Annotated walk-through: nanobody variants against an AB hydrolase-1 domain-containing protein

The target is the AB hydrolase-1 domain-containing protein from Rotaria sp. Silwood2. Residues in both chains are numbered sequentially along the sequences shown.

Target sequence: MDSRAHGRSSSSSVNITYDLMTSDVVSLLDYLGFSKIHFVGWSDGGIIGLNLAMNYPDTLYSLFAFAAHYYSSGGNNAYMPPVFAAYFKRTQAEYEAFNPNKPYEIFLNDLLTMWANYPKWAKVDFEKIPSDLPVWIVAGDHEEVINREQTDTMAGWISQAGELILL

Starting binder, a nanobody: QVQLQESGGGLVQPGGSLRLSCAASGSLSGYDLTGWYRQVPGKERELVATIANDGRTFFADSARGRFTISRGNAKNTVYLQMNNLKPEDTAVYYCWSLKGFGPGGFTWGQGTQVTVSS

Every structure and every binding effect described here was computed, not measured in a laboratory.

1. Following L33A + K99R + G105L, this binder was predicted to bind the target more weakly than the reference, here the starting design. In the reference, binder Leu33 (CDR1) lay against target Phe88 and Leu112. Lys99 (CDR3) hydrogen-bonded to the backbone of target Ala78 and touched Ala78, Tyr79 and Met80, while Gly105 (CDR3) came only marginally close to Ala78 and Val145. The mutant gave no reliable model, so its new contacts can't be described. Alanine offers less hydrophobic surface than leucine, which may have contributed, but the three substitutions can't be separated. The reference stayed as it was.

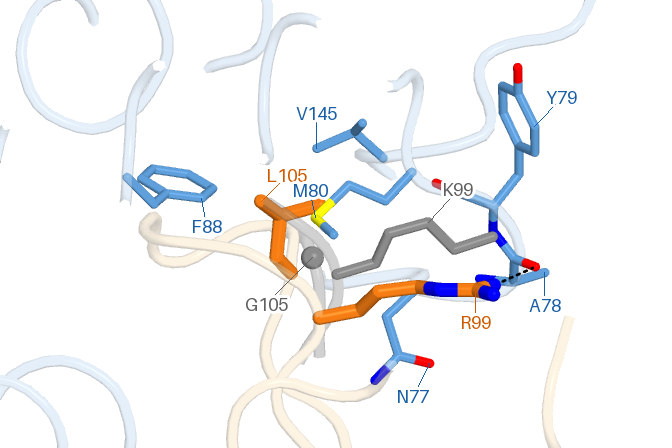
Close-up of K99R and G105L, with the old side chains gray, the new ones orange and target residues Asn77, Ala78, Tyr79, Met80, Phe88 and Val145 blue. Each close-up shows one of several predicted models, with close polar atoms joined by dashes; only those that persist from model to model count as bonds in the text.

2. Probably, L98K + G100N left the binder binding the target more tightly, by the model's estimate. Both positions are in CDR3. Leu98 had touched target Phe88 and Trp115; Lys98 kept only Trp115. Residue 100 made slight contacts before and after, with Asn100 grazing Met80, Phe88 and Val145. Elsewhere, binder Pro103 gained Ser43 and Ile47, and Phe106 gained Ala116, though Arg45 lost its packing against Ala116. The direct contacts don't explain the gain; those around Pro103 and Phe106 may have helped. Both substitutions were carried forward into the new reference.

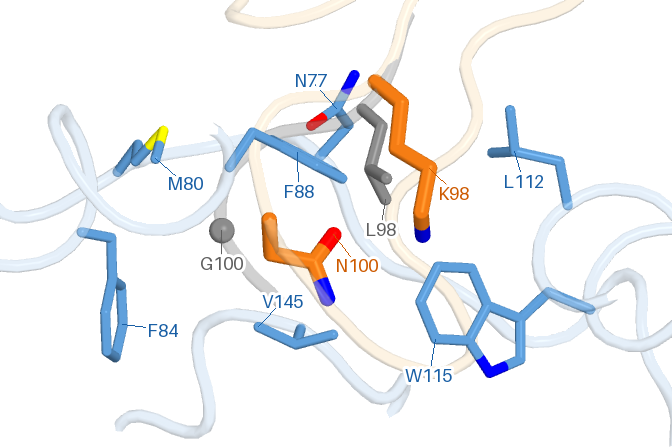
Close-up of L98K and G100N with target residues Asn77, Met80, Phe84, Phe88, Leu112, Trp115 and Val145.

3. Going by the predictions, I'd call Y31F + G102E + F106Y a clear loser for binding the target. In the reference, Tyr31 (CDR1) grazed target Asn77, and Gly102 (CDR3) came near Ser43 and Trp115 without settling on either. Phe106 (CDR3) packed against Trp115 and Ala116. No trustworthy pose emerged for the mutant, so the cause stays open. One possibility is that Glu102 brought a negative charge close to the nonpolar Trp115. The reference was unchanged.

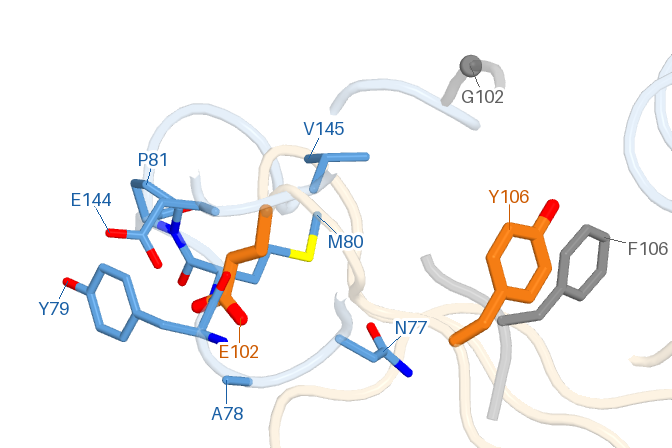
Close-up of F106Y and G102E, the variant laid onto the earlier design's pose, with target residues Asn77, Ala78, Tyr79, Met80, Pro81, Glu144 and Val145.

4. Predicted affinity for the R56T + F101P + P103M variant went down. Arg56 (CDR2) had hydrogen-bonded to target Gln92, and Thr56 made no lasting contact. Phe101 (CDR3) had reached target Tyr87, Phe88, Phe107, Leu111 and Trp115, whereas Pro101 kept only Phe88. Met103 (CDR3) held every partner of Pro103: Ser43, Asp44, Ile47, His69 and Trp115. Binder Phe106 also lost Ala116. The likeliest reason is the loss of Phe101's large aromatic surface, though the trial doesn't isolate it. The reference was kept.

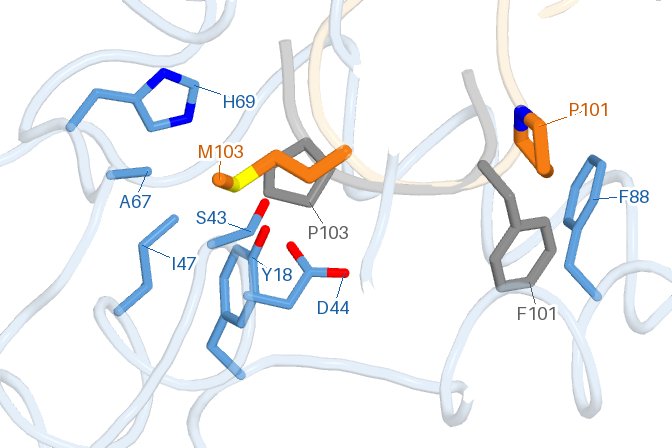
Close-up of P103M and F101P with target residues Tyr18, Ser43, Asp44, Ile47, Ala67, His69 and Phe88.

5. Scored the S29N + D32L + K99I variant; verdict beneficial, as a prediction. In CDR1, Asn29 now grazed target Met80, where Ser29 had no lasting contact. Leu32 kept Asp32's neighbors, Ala85 and Phe88, and added Met80. In CDR3, Ile99 gave up Tyr79 but kept Met80 and gained Val145. Binder Gly30 formed a backbone-to-backbone hydrogen bond with Met80, Asn100 reached Phe84, and Phe101 reached Leu108. Exchanging two charged side chains for hydrophobic ones probably suited this largely nonpolar patch. All three substitutions joined the reference.

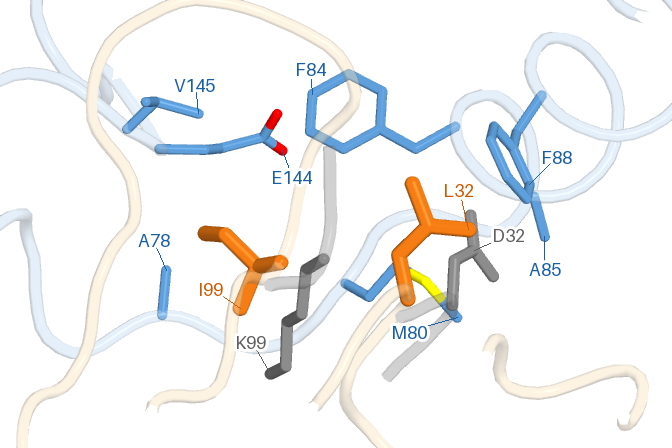
Close-up of K99I and D32L with target residues Ala78, Met80, Phe84, Ala85, Phe88, Glu144 and Val145.

6. Tried N29S + A52F + R56K; binding to the target dropped, per model. Ser29 lost Asn29's light touch on Met80. In CDR2, Phe52 kept Ala52's contact with target Phe88 and added Leu108, while Lys56 merely grazed Gln92 instead of hydrogen-bonding to it. Binder Gly105 gained a backbone-to-backbone hydrogen bond with Val145, but Leu32 lost Ala85 and Leu33 lost Leu112. Phe52's extra bulk may have disturbed those leucines, though this is only an inference. None of the three substitutions was kept.

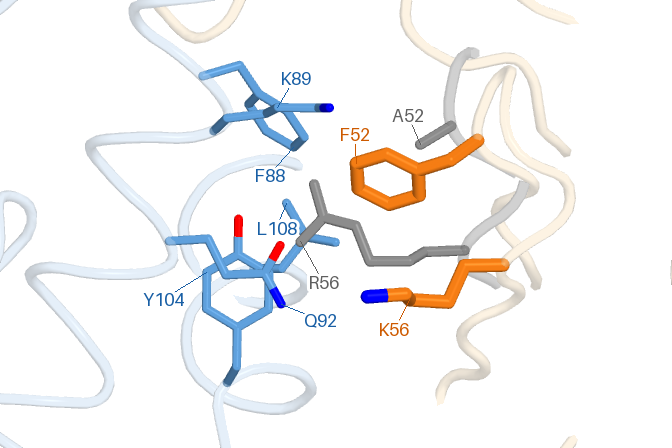
Close-up of R56K and A52F with target residues Phe88, Lys89, Gln92, Tyr104 and Leu108.

7. Following L32F + A52V + F106V, this binder was predicted to bind the target much more weakly. Phe32 kept target Met80 and Phe88 but lost Ala85; Val52 still touched Phe88. Phe106 had packed against Trp115 and Ala116 and formed a backbone-to-backbone hydrogen bond with Gly75, while Val106 held no lasting contact. The Gly30 hydrogen bond with Met80 also vanished, as did contacts from Ile99 and Asn100 to Val145. Ile99 gained Tyr79, and Thr107 gained a hydrogen bond to Asn77. Valine's smaller, non-aromatic side chain at 106 is a plausible culprit, but not an isolated one. The reference stood.

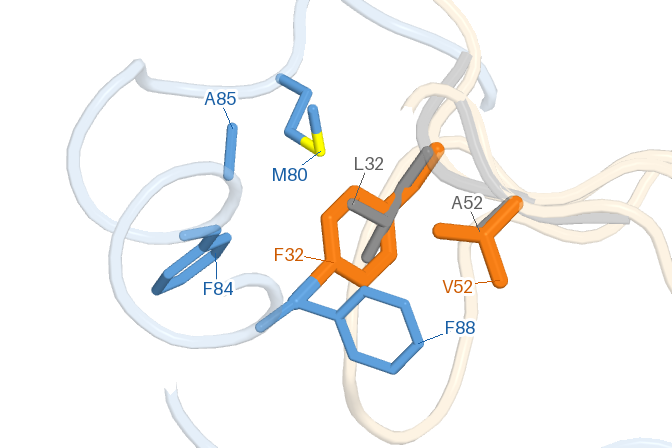
Close-up of L32F and A52V with target residues Met80, Phe84, Ala85 and Phe88.

8. Probably, L32F + R56Q + G104F left the binder binding the target less tightly, according to the model. Phe32 exchanged Ala85 for Phe84 while keeping Met80 and Phe88, and Gln56 preserved the hydrogen bond to target Gln92. Phe104 (CDR3) packed against Ser43, Ala67, Ala68, His69, Val145 and Ile146, where Gly104 had made only slight contacts. Binder Asp54 gained a salt bridge with Lys89, and Ile99 gained Tyr79. Against that, Gly30 lost its hydrogen bond with Met80, Lys98 lost Leu112 and Ile99 lost Val145. Accommodating the bulky Phe104 may have cost more than it earned. The reference didn't change.

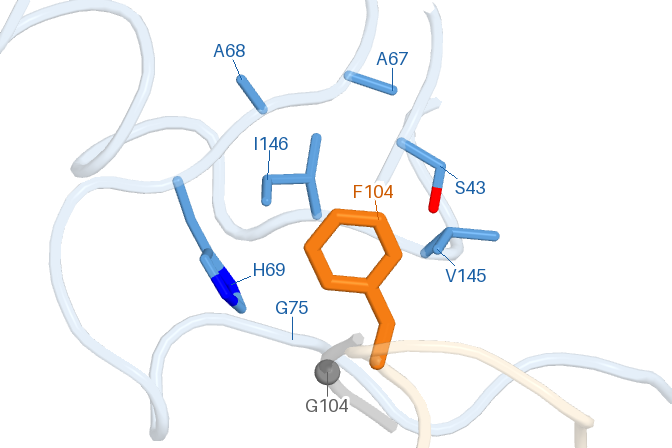
Close-up of G104F with target residues Ser43, Ala67, Ala68, His69, Gly75, Val145 and Ile146.

9. On the computed ranking, I'd call L32Y + F101D + G104D a heavy loser for binding the target. Tyr32 kept Met80 and Phe88 but lost Ala85. Asp101 retained only Phe88, giving up target Tyr87, Leu108, Leu111 and Trp115, and Asp104 packed against Val145. Gly30's hydrogen bond with Met80, Ile99's contact with Val145 and Asn100's contact with Phe84 were also lost. A small, charged aspartate is probably a poor substitute for phenylalanine among such hydrophobic neighbors. All three substitutions were dropped.

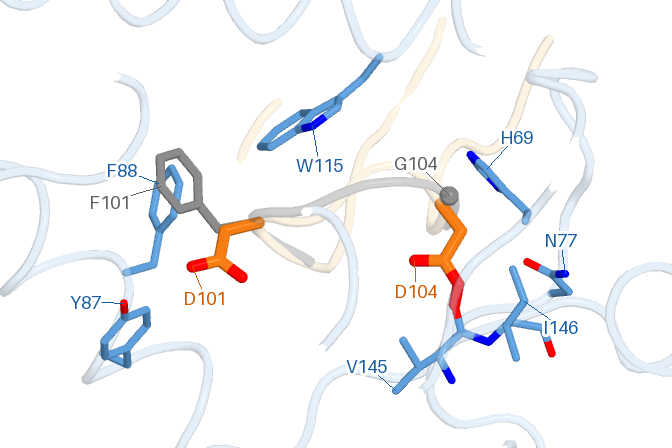
Close-up of F101D and G104D with target residues His69, Asn77, Tyr87, Phe88, Trp115, Val145 and Ile146.

10. Predicted affinity for the A52W + F59Y + F101W variant went down. Trp52 touched target Leu108 rather than Phe88. Tyr59 (CDR2) kept the backbone hydrogen bonds to Glu105 and Asn109. Trp101 lost Tyr87 and gained Leu112, keeping Phe88, Leu108, Leu111 and Trp115. The backbones of Ser97 and Ile99 gained hydrogen bonds to Asn77, and Ile99 also reached Tyr79. Gly30 lost its hydrogen bond with Met80, Leu32 lost Ala85, and Leu33 lost Phe88. The larger tryptophans may have fitted less well, even though aromatic character was preserved at 101. The reference held.

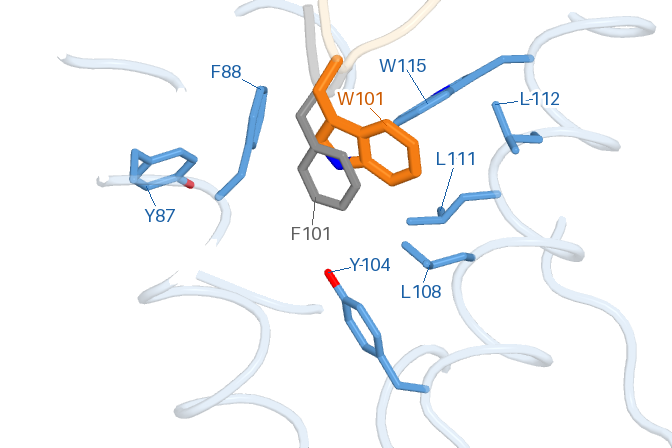
Close-up of F101W with target residues Tyr87, Phe88, Tyr104, Leu108, Leu111, Leu112 and Trp115.

11. Scored the R56T + F101P + F106G variant; verdict strongly detrimental, as predicted. Thr56 lost the hydrogen bond to Gln92. Pro101 touched only Met80 and Phe88, and Gly106 barely reached Asn77, abandoning Phe106's packing and its hydrogen bond with Gly75. The whole binder shifted in the model. Gln1 gained Ala78, Phe58 gained Asn109, and Ser97's backbone gained a hydrogen bond to Asn77, but Gly30 lost its hydrogen bond with Met80 and Leu32 lost Met80 and Ala85. Removing two aromatic side chains at once is the likely reason. Nothing was carried forward.

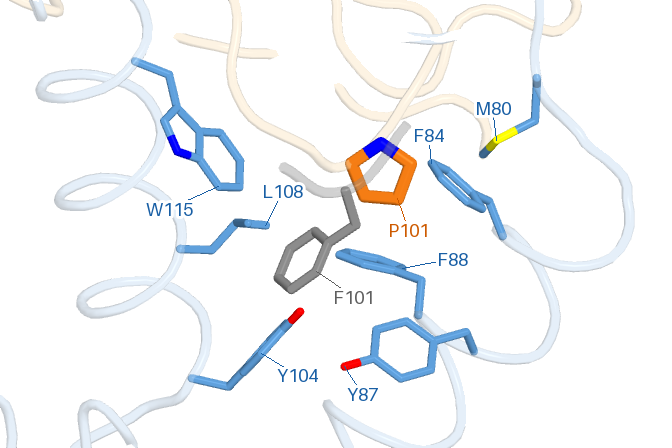
Close-up of F101P with target residues Met80, Phe84, Tyr87, Phe88, Tyr104, Leu108 and Trp115.

12. Tried L28I + T34M + F58Y; binding to the target rose, per model. Ile28 (CDR1) grazed target Ala78, which Leu28 had not steadily touched, and position 34 (CDR1) had no lasting target contact before or after. Tyr58 (CDR2) kept Phe58's packing against Tyr104, Glu105 and Leu108 and added a hydrogen bond to Gln92. Gly105 gained backbone hydrogen bonds to Asn77 and Val145, while Gly30 lost its own with Met80. Tyrosine's polar hydroxyl group may have helped, but the trial doesn't isolate it. All three substitutions entered the reference.

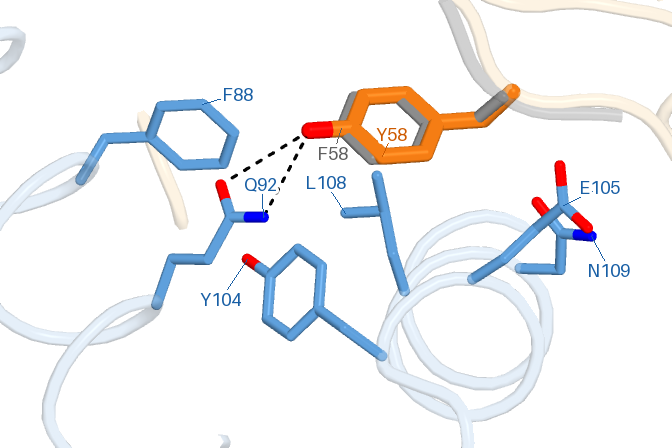
Close-up of F58Y with target residues Phe88, Gln92, Tyr104, Glu105, Leu108 and Asn109.

13. Following Y31F + R56T, this binder was predicted to bind the target more strongly. Phe31 packed against target Ala78, where Tyr31 had only grazed Met80. Thr56 gave up Arg56's hydrogen bond to Gln92 and made no lasting contact. At the binder's N-terminus, Gln1 gained a hydrogen bond to Asn76, and Val2 gained both packing and a backbone-to-backbone hydrogen bond there. Leu33 lost Leu112, Lys98 lost Trp115, and Gly105 lost its hydrogen bond to Asn77. The new N-terminal contacts may have outweighed these losses. Both substitutions were carried forward.

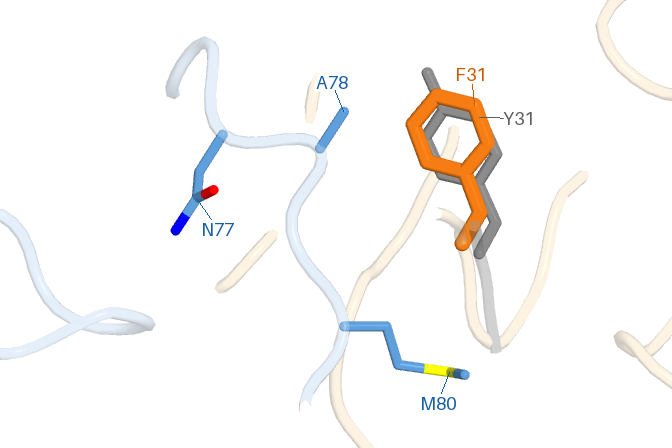
Close-up of Y31F with target residues Asn77, Ala78 and Met80.

14. Probably, F31D + K98M + I99Y left the binder binding the target far less tightly, on the model's evidence. Asp31 lost Phe31's contact with Ala78. Met98 kept Leu112 and added Trp115. Tyr99 held only Ala78 and Met80, whereas Ile99 had also touched Asn77, Tyr79, Phe84 and Glu144. Gln1 lost Asn76, and Val2 lost its backbone hydrogen bond there. Gains by Leu33 at Leu112, Gly104 at Asn76 and Thr107 at Asn77 didn't compensate. The charged, polar Asp31 was probably ill suited to Ala78. The reference was retained.

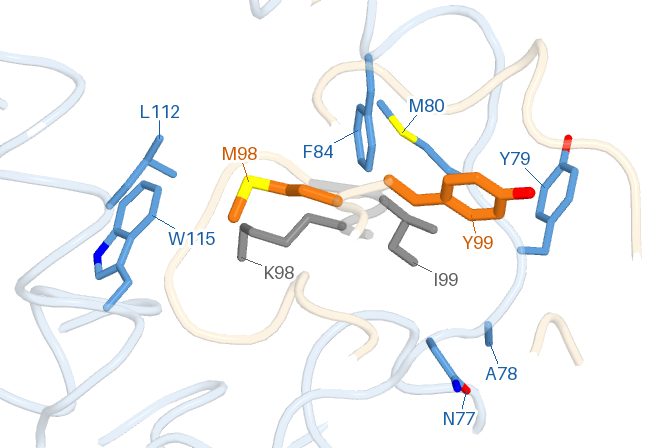
Close-up of I99Y and K98M with target residues Asn77, Ala78, Tyr79, Met80, Phe84, Leu112 and Trp115.

15. From the predictions, I'd call Y58F + I99K + N100G a severe loser for binding the target. Phe58 kept all of Tyr58's packing partners. Lys99 still touched Asn77, Ala78, Tyr79 and Met80, and its backbone hydrogen-bonded to Asn77, but it lost Phe84 and Glu144. Gly100 merely grazed Asn77, losing Phe84 and Val145. Gln1 and Val2 again lost hydrogen bonds with Asn76, despite a new Asp54 salt bridge with Lys89 and a Thr107 hydrogen bond to Asn77. A charged Lys99 probably suited the nonpolar neighbors less well than isoleucine. No substitution was kept.

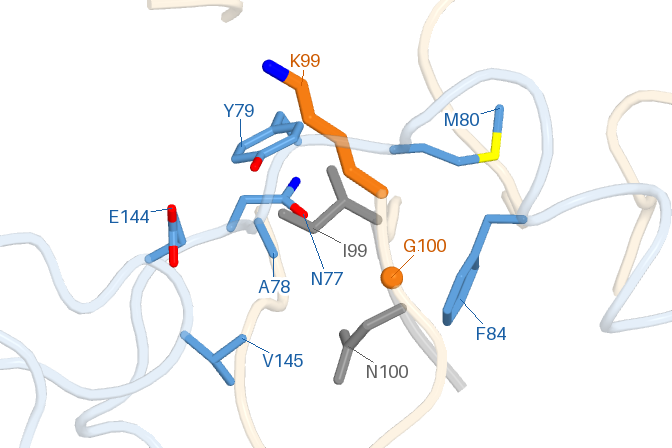
Close-up of I99K and N100G with target residues Asn77, Ala78, Tyr79, Met80, Phe84, Glu144 and Val145.

16. Predicted affinity for the N53K + I99Y variant went down sharply. Lys53 (CDR2) packed against target Met80, where Asn53 had only grazed Met80 and Ala85. Tyr99 kept Asn77, Ala78, Met80 and Phe84 and gained Val145, but lost Tyr79 and Glu144. Leu33 regained Leu112 and Lys98 regained Trp115, yet Gln1 and Val2 lost their hydrogen bonds with Asn76. Tyrosine's larger, more polar side chain may have fitted less well than isoleucine's. The reference was left in place.

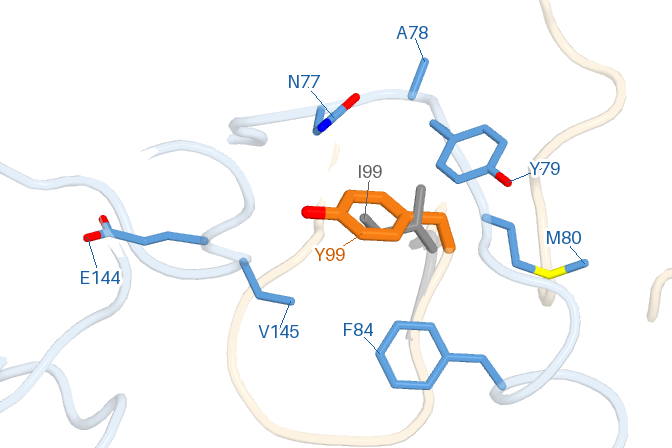
Close-up of I99Y with target residues Asn77, Ala78, Tyr79, Met80, Phe84, Glu144 and Val145.

The best design overall was therefore the mutant from paragraph 13, predicted to bind far better than the starting binder. It carries L28I, S29N, Y31F, D32L, T34M, R56T, F58Y, L98K, K99I and G100N.

Final binder: QVQLQESGGGLVQPGGSLRLSCAASGSINGFLLMGWYRQVPGKERELVATIANDGTTYFADSARGRFTISRGNAKNTVYLQMNNLKPEDTAVYYCWSKINFGPGGFTWGQGTQVTVSS

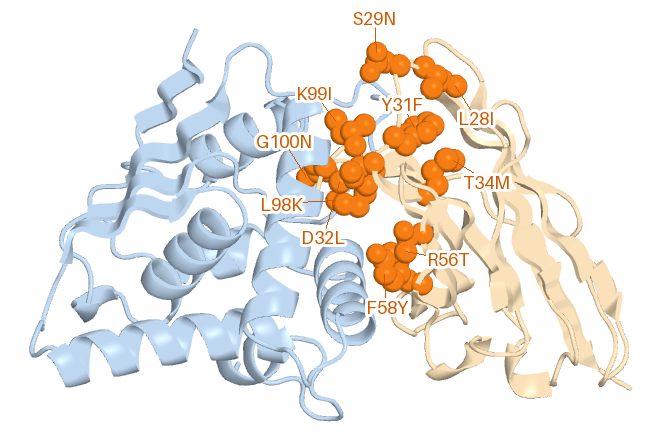
The whole final complex, with the target pale blue, the binder pale orange and the side chains that differ from the start shown as orange spheres.

What this target wants from a binder, as far as the predictions go, is a mostly hydrophobic surface with well-placed aromatics. Phe101 sits among target Tyr87, Phe88, Leu108, Leu111 and Trp115, and every group containing proline, aspartate or tryptophan there ranked worse. Phe106, beside Trp115 and Ala116, likewise appeared only in losing groups when replaced by tyrosine, valine or glycine.

Toward target Met80, the predictions favor leucine at 32 and isoleucine at 99. Phenylalanine or tyrosine at 32, and tyrosine or lysine at 99, accompanied losses. Small residues look safer at 52 and 104, since every larger replacement tried at either position was in a losing group. Tyr58 is favored beside Tyr104, Glu105 and Leu108, but its hydrogen bond to Gln92 isn't present in the final model, so that bond may not be essential.

Some lessons stay open. R56T appeared in two losing groups and one winning group, so the Arg56 hydrogen bond seems dispensable in at least one setting. Y31F also appeared on both sides. Lys98 and Asn100 arrived together, so their separate value is unknown. Because nearly every trial mixed substitutions, these are preferences, not proofs. The safest course the predictions suggest is to keep Phe101 and Phe106, preserve the hydrophobic contacts around Met80, and avoid adding charge or bulk there without testing each change alone.